Researcher: The target is an AcrR family transcriptional regulator from Acidobacteriota.

Target sequence: MQKNKTDKRSRLIQTAAKLAYRQGFRKTTLADIAEEAQVPLGNVYYYFKTKDELAAAIVEHHLKQLETSRQSWEEMDSPKERLYACVQMTAENARALARGGCSVGTLCTELRKEGGALAKLAAVLFTEHLAWIEAQFRAMGGNDDVRGLAIHLLSALQGIAVLSNSFEEPALVALETGRLKDWIRAM

Starting nanobody, numbered sequentially along the chain: QWQLVESGGGLVQAGGSLRLSCTASGFDVEDGRVGWYRQTAGNEREWVAFIFGGGVPFYADSVKGRFTISRDNAKNTVYLQMNSLKPEDTAVYYCAAKDYRLARQPDYWGQGTPVTVSS

Co-folded model of the target and the binder:
Amino acid sequence: MQKNKTDKRSRLIQTAAKLAYRQGFRKTTLADIAEEAQVPLGNVYYYFKTKDELAAAIVEHHLKQLETSRQSWEEMDSPKERLYACVQMTAENARALARGGCSVGTLCTELRKEGGALAKLAAVLFTEHLAWIEAQFRAMGGNDDVRGLAIHLLSALQGIAVLSNSFEEPALVALETGRLKDWIRAM
Amino acid sequence: QWQLVESGGGLVQAGGSLRLSCTASGFDVEDGRVGWYRQTAGNEREWVAFIFGGGVPFYADSVKGRFTISRDNAKNTVYLQMNSLKPEDTAVYYCAAKDYRLARQPDYWGQGTPVTVSS
Repeated sequence: MQKNKTDKRSRLIQTAAKLAYRQGFRKTTLADIAEEAQVPLGNVYYYFKTKDELAAAIVEHHLKQLETSRQSWEEMDSPKERLYACVQMTAENARALARGGCSVGTLCTELRKEGGALAKLAAVLFTEHLAWIEAQFRAMGGNDDVRGLAIHLLSALQGIAVLSNSFEEPALVALETGRLKDWIRAM
Repeated sequence: QWQLVESGGGLVQAGGSLRLSCTASGFDVEDGRVGWYRQTAGNEREWVAFIFGGGVPFYADSVKGRFTISRDNAKNTVYLQMNSLKPEDTAVYYCAAKDYRLARQPDYWGQGTPVTVSS
């Protein structure tokens, strides 16, 4: 019973994250989630009393996904290879980025407009990822502005997502991630 | 060298409270993610509560409203205040941390502190 309850909650969060990505978090209601998941609205209310609780759960979902990706990349021996893998994740997502943008980036921007505790919670998505990128540059050595390098990389990846989505052009993702890989390789 | 030392576990009646402490050495708790997992016999460790950069807490749904995580940077310690305890909270509680300054960021674990909640 407890594990079955957890599986149902996780499925609702995934449905909510998909709808928030597709149509925006502000426009997504608990009723929309119930309809998409093909469950009674009361089942959604059983797990989430408010839209804010759902937003927090969506952020938690994205945090876990990013952590899983970083753990996979940490199996590589060098920090340069880990950064290369980070860029490669964006490259492999070219069609999705062109169609809908970055799921993390669009969510953070949207929740920032809501303000308050949710905005601060969403910012953790970038803070955690940026700290990890910075640590890789620090481990590489040879540059004392590791924070600046990390900001540059993350800003570039987010810019690629914004522009590829705006132009509906997945080829832009391949081109620009290639430039980032060359930049990392040359270090 | 890294160390995480938990304390504060024990036996408590349902409805009671306990306060767990996790004191770190070898890194500063403000430079990472620090929090708590718990484990019952024969099961995987499950996430309970974490405190992230900027002091932002996250809680598992099973403990929301009953548990509060906090951080004291001066003492290099993270606390878990557990109120309204239930028999289902019976587990070994582990402090876990990641140091964001490291290139590889595995979870580091304490030895665990047992908590038993009697009905």

Modeller: All structures and binding outcomes here are computed predictions, not laboratory measurements.

Researcher: What does the first step, p.Lys98Pro in the binder's CDR3, do?

Modeller: It is predicted to weaken binding greatly. Lys98 lies against the target's helical Glu67 and forms a salt bridge with it. With proline, which removes the charge and restricts the backbone, the binder has no reliable placement.

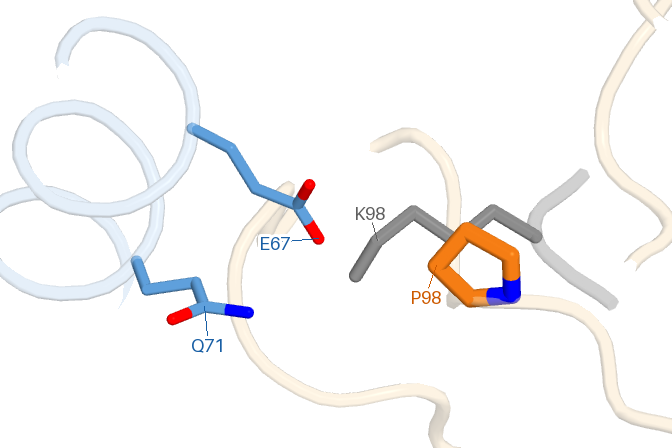
The p.Lys98Pro variant laid onto the earlier pose near target Glu67 and Gln71, with the old side chain gray, the new one orange and target residues blue. These views use one predicted model apiece and draw its polar contacts as dashes; the description keeps to bonds found in a majority of the models.

Researcher: And p.Lys98Leu at the same position?

Modeller: Predicted binding is again far weaker than the start's, and the binder's placement is uncertain. Leucine offers hydrocarbon bulk without proline's backbone constraint, so the lost positive charge facing target Glu67 is the likely common cause.

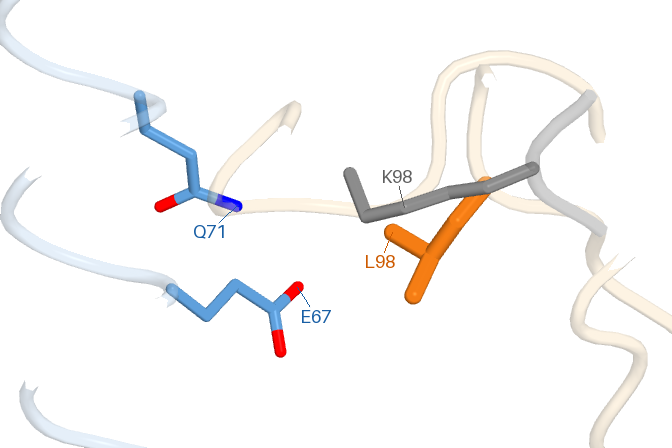
The p.Lys98Leu variant laid onto the earlier pose, beside target Glu67 and Gln71.

Researcher: What about p.Arg33His in CDR1?

Modeller: That is expected to hurt badly. Binder Arg33 also forms a salt bridge with target Glu67, and the variant has no dependable binding geometry. Histidine, shorter and mostly neutral, probably cannot supply that pairing.

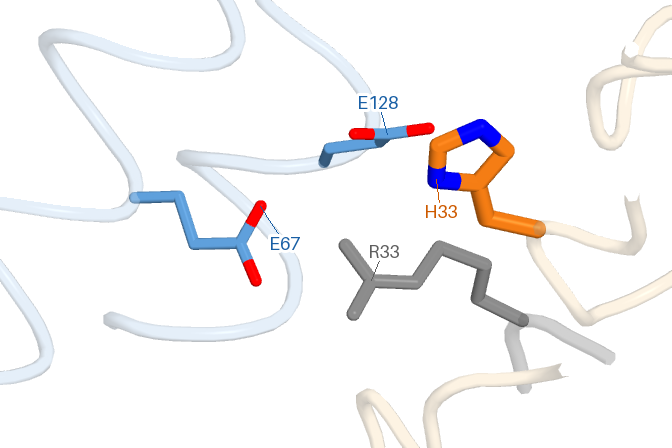
The p.Arg33His replacement with target Glu67 and Glu128.

Researcher: How does p.Val56Asp in CDR2 fare together with p.Gln105Ser in CDR3?

Modeller: Predicted binding is much weaker, so the start remains the best design so far. Val56 rests against the target's hydrophobic Leu121 and Val124, while Gln105 meets target Trp132 and makes a backbone hydrogen bond to Glu74. The variant cannot be placed reliably, and this step alone cannot divide the blame.

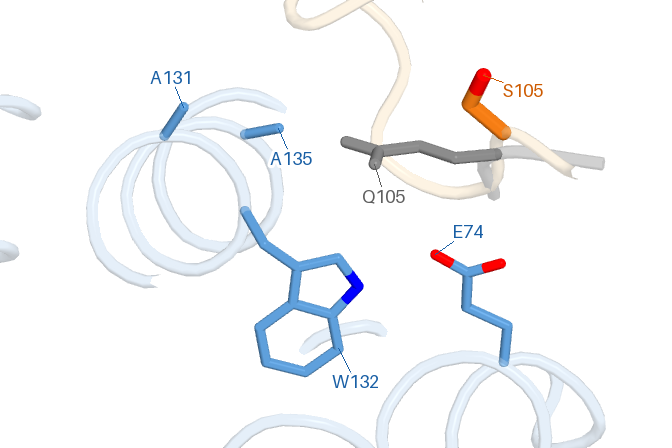
The p.Gln105Ser replacement with target Glu74, Ala131, Trp132 and Ala135.

Researcher: What happens with p.Leu102Arg in CDR3?

Modeller: It is predicted to strengthen binding and is carried forward. Leucine and arginine both only graze target Ala135, and binder Arg101 now sits near the like-charged target Arg138, so the contacts do not explain the gain.

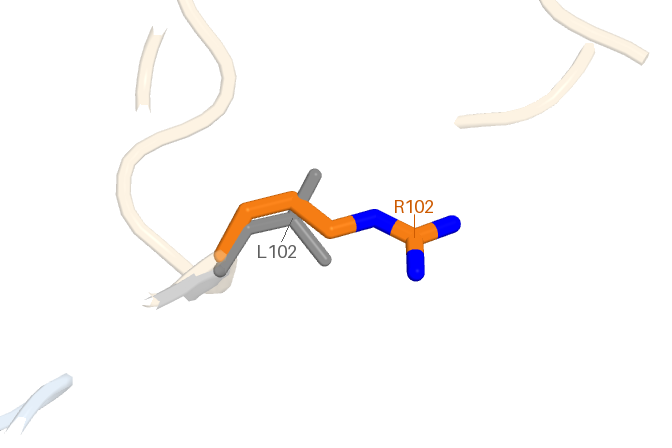
The p.Leu102Arg replacement, with no target residue close enough to be drawn.

Researcher: On that new background, what does p.Gln105Ser do alone?

Modeller: It is expected to hurt and is not kept. Serine only brushes target Glu74, losing glutamine's backbone hydrogen bond there and its contact with target Trp132. Binder Tyr100 also loses its packing against target Ala131. The longer side chain may help seat the whole loop.

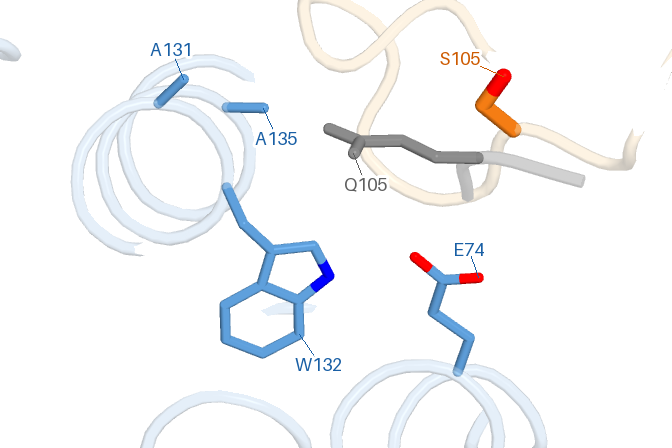
The p.Gln105Ser replacement beside target Glu74 and Trp132.

Researcher: What about its neighbor, p.Arg104Tyr?

Modeller: Predicted binding is far weaker than for the best design so far. Arg104 hydrogen-bonds to the target backbone at Glu74 and Met76 and forms a salt bridge with the target loop residue Asp77, although target Arg82 is close. Tyrosine leaves the complex uncertain, perhaps because a neutral ring suits this charged patch poorly.

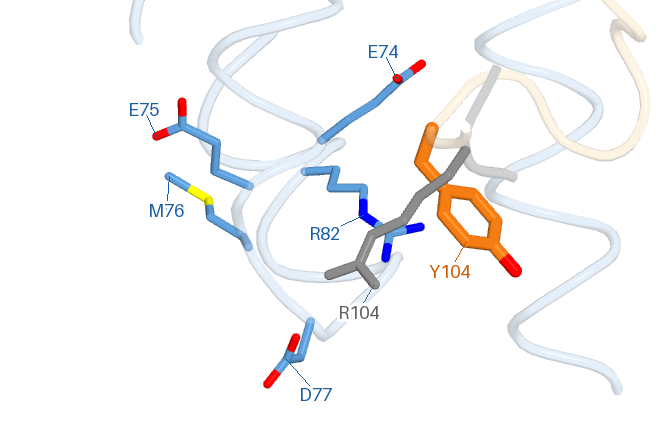
The p.Arg104Tyr variant laid onto the earlier pose, near target Glu74, Met76, Asp77 and Arg82.

Researcher: How do p.Phe52Tyr and p.Phe58Glu do together in CDR2?

Modeller: Predicted binding is about the same, and neither is kept. Tyr52 preserves the ring's contacts with target Val124 and Glu128. Phe58 lies against target Glu60, Leu63 and Leu121, whereas Glu58 retains the Leu121 packing and brings a like charge near Glu60. That looks unfavorable, but the replacements could be individually harmless or offset each other.

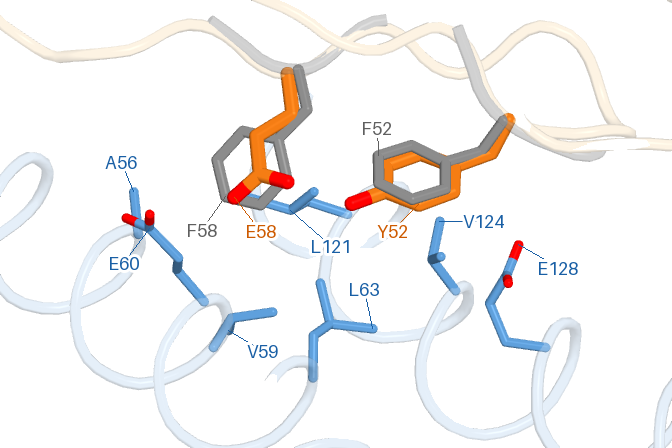
The p.Phe52Tyr and p.Phe58Glu replacements with target Glu60, Leu63, Leu121, Val124 and Glu128.

Researcher: Back in CDR3, what does p.Gln105Asn do?

Modeller: It is predicted to weaken binding, so glutamine stays. Asparagine keeps the amide but is one carbon shorter. It only skims target Glu74, without the backbone hydrogen bond or the contact with target Trp132. Binder Arg104 also loses its packing against target Glu74 and its hydrogen bond to the Met76 backbone. Taken with serine, this suggests that reach matters here and polarity alone is not enough.

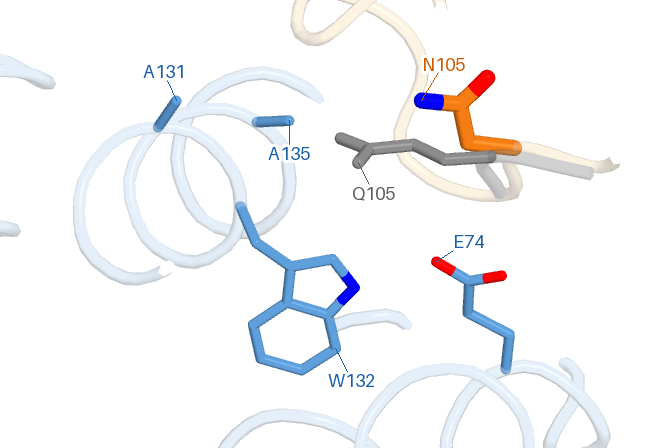
The p.Gln105Asn replacement with target Glu74, Ala131, Trp132 and Ala135.

Researcher: And p.Gly53Leu in CDR2?

Modeller: This is expected to help, and it joins Arg102 in the best design so far. Glycine hardly reaches target Thr127, while leucine settles against it, plausibly filling space beside the target helix. Elsewhere, binder Asp61 is no longer close to the like-charged target Glu53.

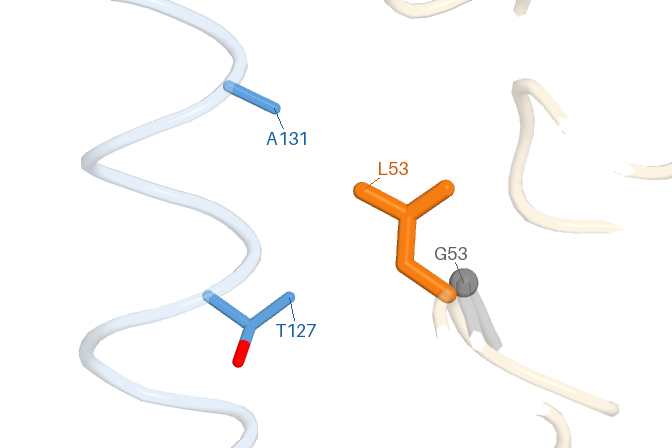
The p.Gly53Leu replacement with target Thr127 and Ala131.

Researcher: How does p.Ala103Arg in CDR3 fare?

Modeller: Predicted binding is much weaker, and alanine stays. Ala103 makes a backbone hydrogen bond to target Gln136, so the loop runs close to the target here. With arginine, no trustworthy arrangement emerges. The long, positive side chain may be crowded, or repelled by the nearby target Arg82.

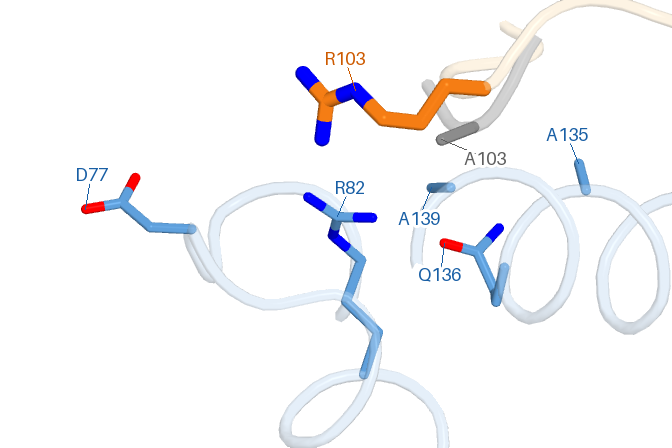
The p.Ala103Arg replacement with target Asp77, Arg82, Ala135, Gln136 and Ala139.

Researcher: What about p.Leu53Asn in CDR2 combined with p.Arg101Glu in CDR3?

Modeller: The pair is expected to hurt severely and is dropped. Before the change, Leu53 rests against target Thr127, and Arg101 makes a backbone hydrogen bond to target Arg138 despite their like charges. Glutamate might seem a natural partner for that arginine, yet the variant has no settled position on the target. Either the loss of leucine's hydrophobic surface or the charge reversal could be responsible, or both.

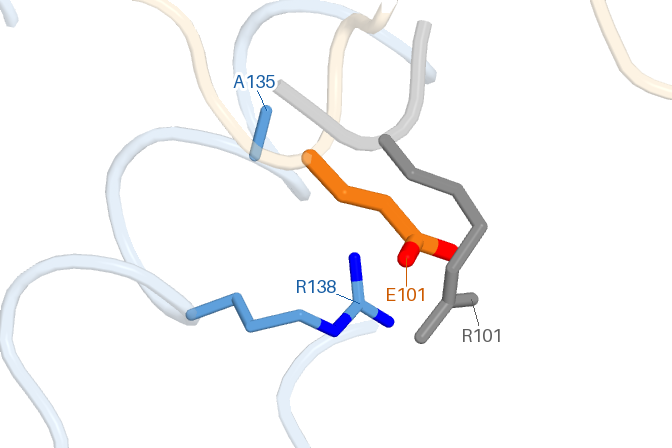
The p.Arg101Glu replacement with target Ala135 and Arg138.

Researcher: What do p.Pro57Thr and p.Phe58Met do together in CDR2?

Modeller: Predicted binding is stronger, and both are carried forward. Pro57 has no consistent contact with the target, while Thr57 lightly meets target Leu121. In the preceding design, Phe58 lies against target Ala56, Glu60 and Leu121; Met58 keeps the last two and trades Ala56 for Leu63. Flexible methionine may fit these leucines better, or removing proline may relax the backbone, but this step cannot separate the two.

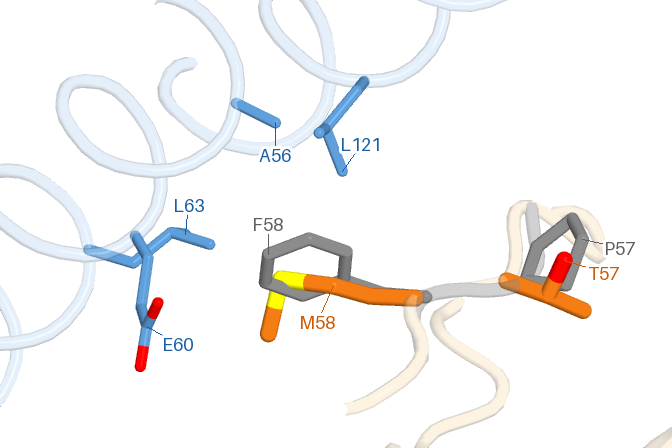
The p.Pro57Thr and p.Phe58Met replacements with target Ala56, Glu60, Leu63 and Leu121.

Researcher: What happens with p.Arg104Glu in CDR3?

Modeller: Predicted binding is essentially unchanged, and arginine is retained. Glutamate gives up the salt bridge with target Asp77 and the hydrogen bonds to the Glu74 and Met76 backbone. In exchange, it lies against target Arg82 and forms a salt bridge with it, and binder Ala103 gains a backbone hydrogen bond to that same residue. The patch offers a partner for either charge, which may explain why it accepts arginine and glutamate but not tyrosine.

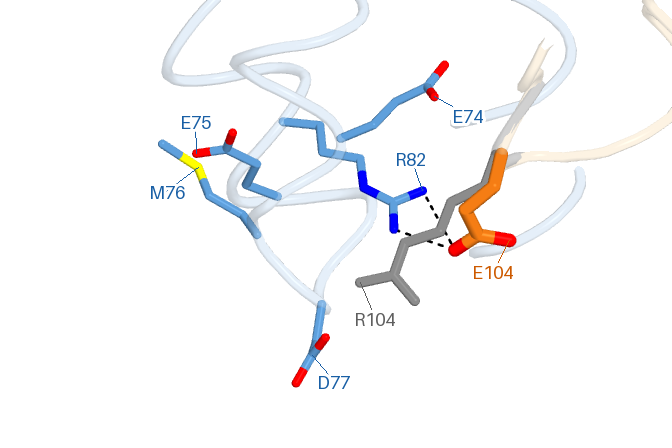
The p.Arg104Glu replacement with target Glu74, Met76, Asp77 and Arg82.

Researcher: And p.Val56Asp on its own in CDR2?

Modeller: It is predicted to weaken binding sharply and is not kept. Val56 sits against target Lys120, Leu121 and Val124, whereas aspartate keeps only Val124. Binder Phe52 gains a contact with target Leu63, apparently too little to compensate. Placing a carboxylate on this largely hydrophobic surface probably costs it water without offering a good partner. This replacement may also account for much of the earlier loss when it was paired with p.Gln105Ser.

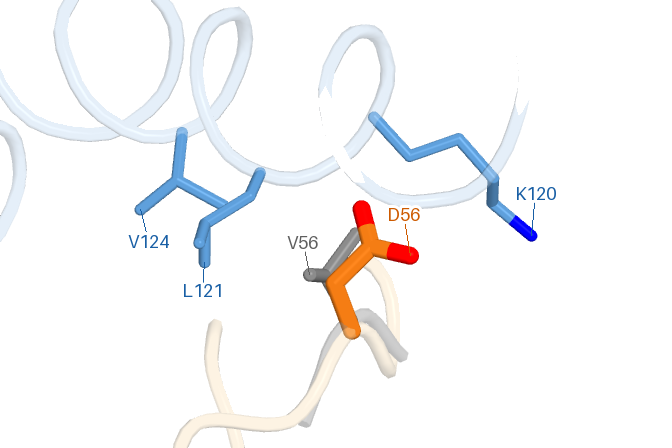
The p.Val56Asp replacement with target Lys120, Leu121 and Val124.

Researcher: How does p.Leu53Ile in CDR2 compare?

Modeller: It is expected to make little difference, so leucine stays. Isoleucine only grazes target Thr127, where leucine makes fuller contact. That particular packing therefore seems dispensable, and having a hydrophobic side chain in place of flexible glycine may matter more than its exact shape.

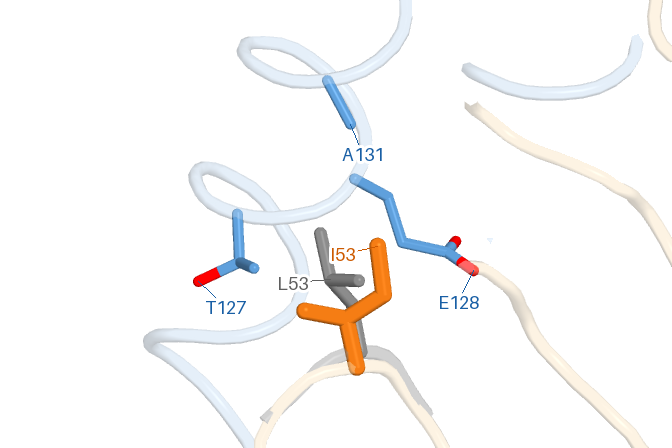
The p.Leu53Ile replacement with target Thr127, Glu128 and Ala131.

Researcher: Which design is best overall?

Modeller: The one carrying p.Gly53Leu, p.Pro57Thr, p.Phe58Met and p.Leu102Arg. Its predicted binding is far stronger than the start's, and its interface is modelled with confidence.

Final sequence: QWQLVESGGGLVQAGGSLRLSCTASGFDVEDGRVGWYRQTAGNEREWVAFIFLGGVTMYADSVKGRFTISRDNAKNTVYLQMNSLKPEDTAVYYCAAKDYRRARQPDYWGQGTPVTVSS

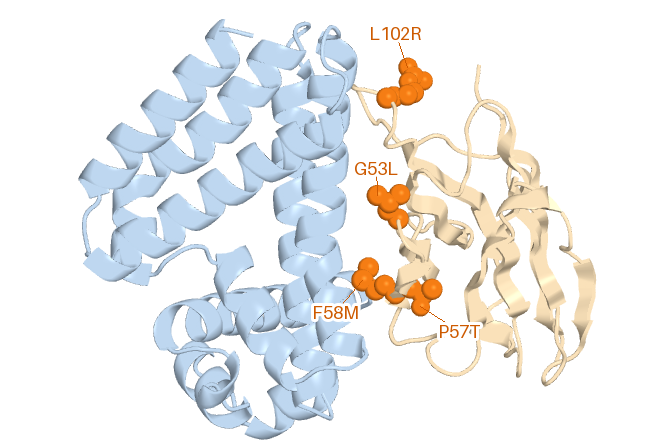
The whole final complex, with the target pale blue, the binder pale orange and the side chains that differ from the start as orange spheres.

Researcher: What does this target want from a binder?

Modeller: The predictions favor positive side chains at binder positions 33 and 98, both paired with target Glu67. In CDR2, they favor a mostly hydrophobic face against the target helices: an aromatic ring at 52, leucine or isoleucine at 53, valine at 56, and methionine at 58 together with threonine at 57.

In CDR3, they favor small alanine at 103, a long side chain of either charge at 104, and glutamine at 105, reaching target Trp132. Arginine is preferred to leucine at 102, for reasons the contacts leave open. Binder Tyr100 and Trp47 hydrogen-bond to target Glu128 and Glu60 respectively, and binder Asp61 pairs with target Arg9, though no step tests these three positions.

The predictions argue against removing either positive charge facing target Glu67, and against aspartate at binder position 56, arginine at 103, tyrosine at 104, a shorter side chain at 105, or asparagine at 53 combined with glutamate at 101.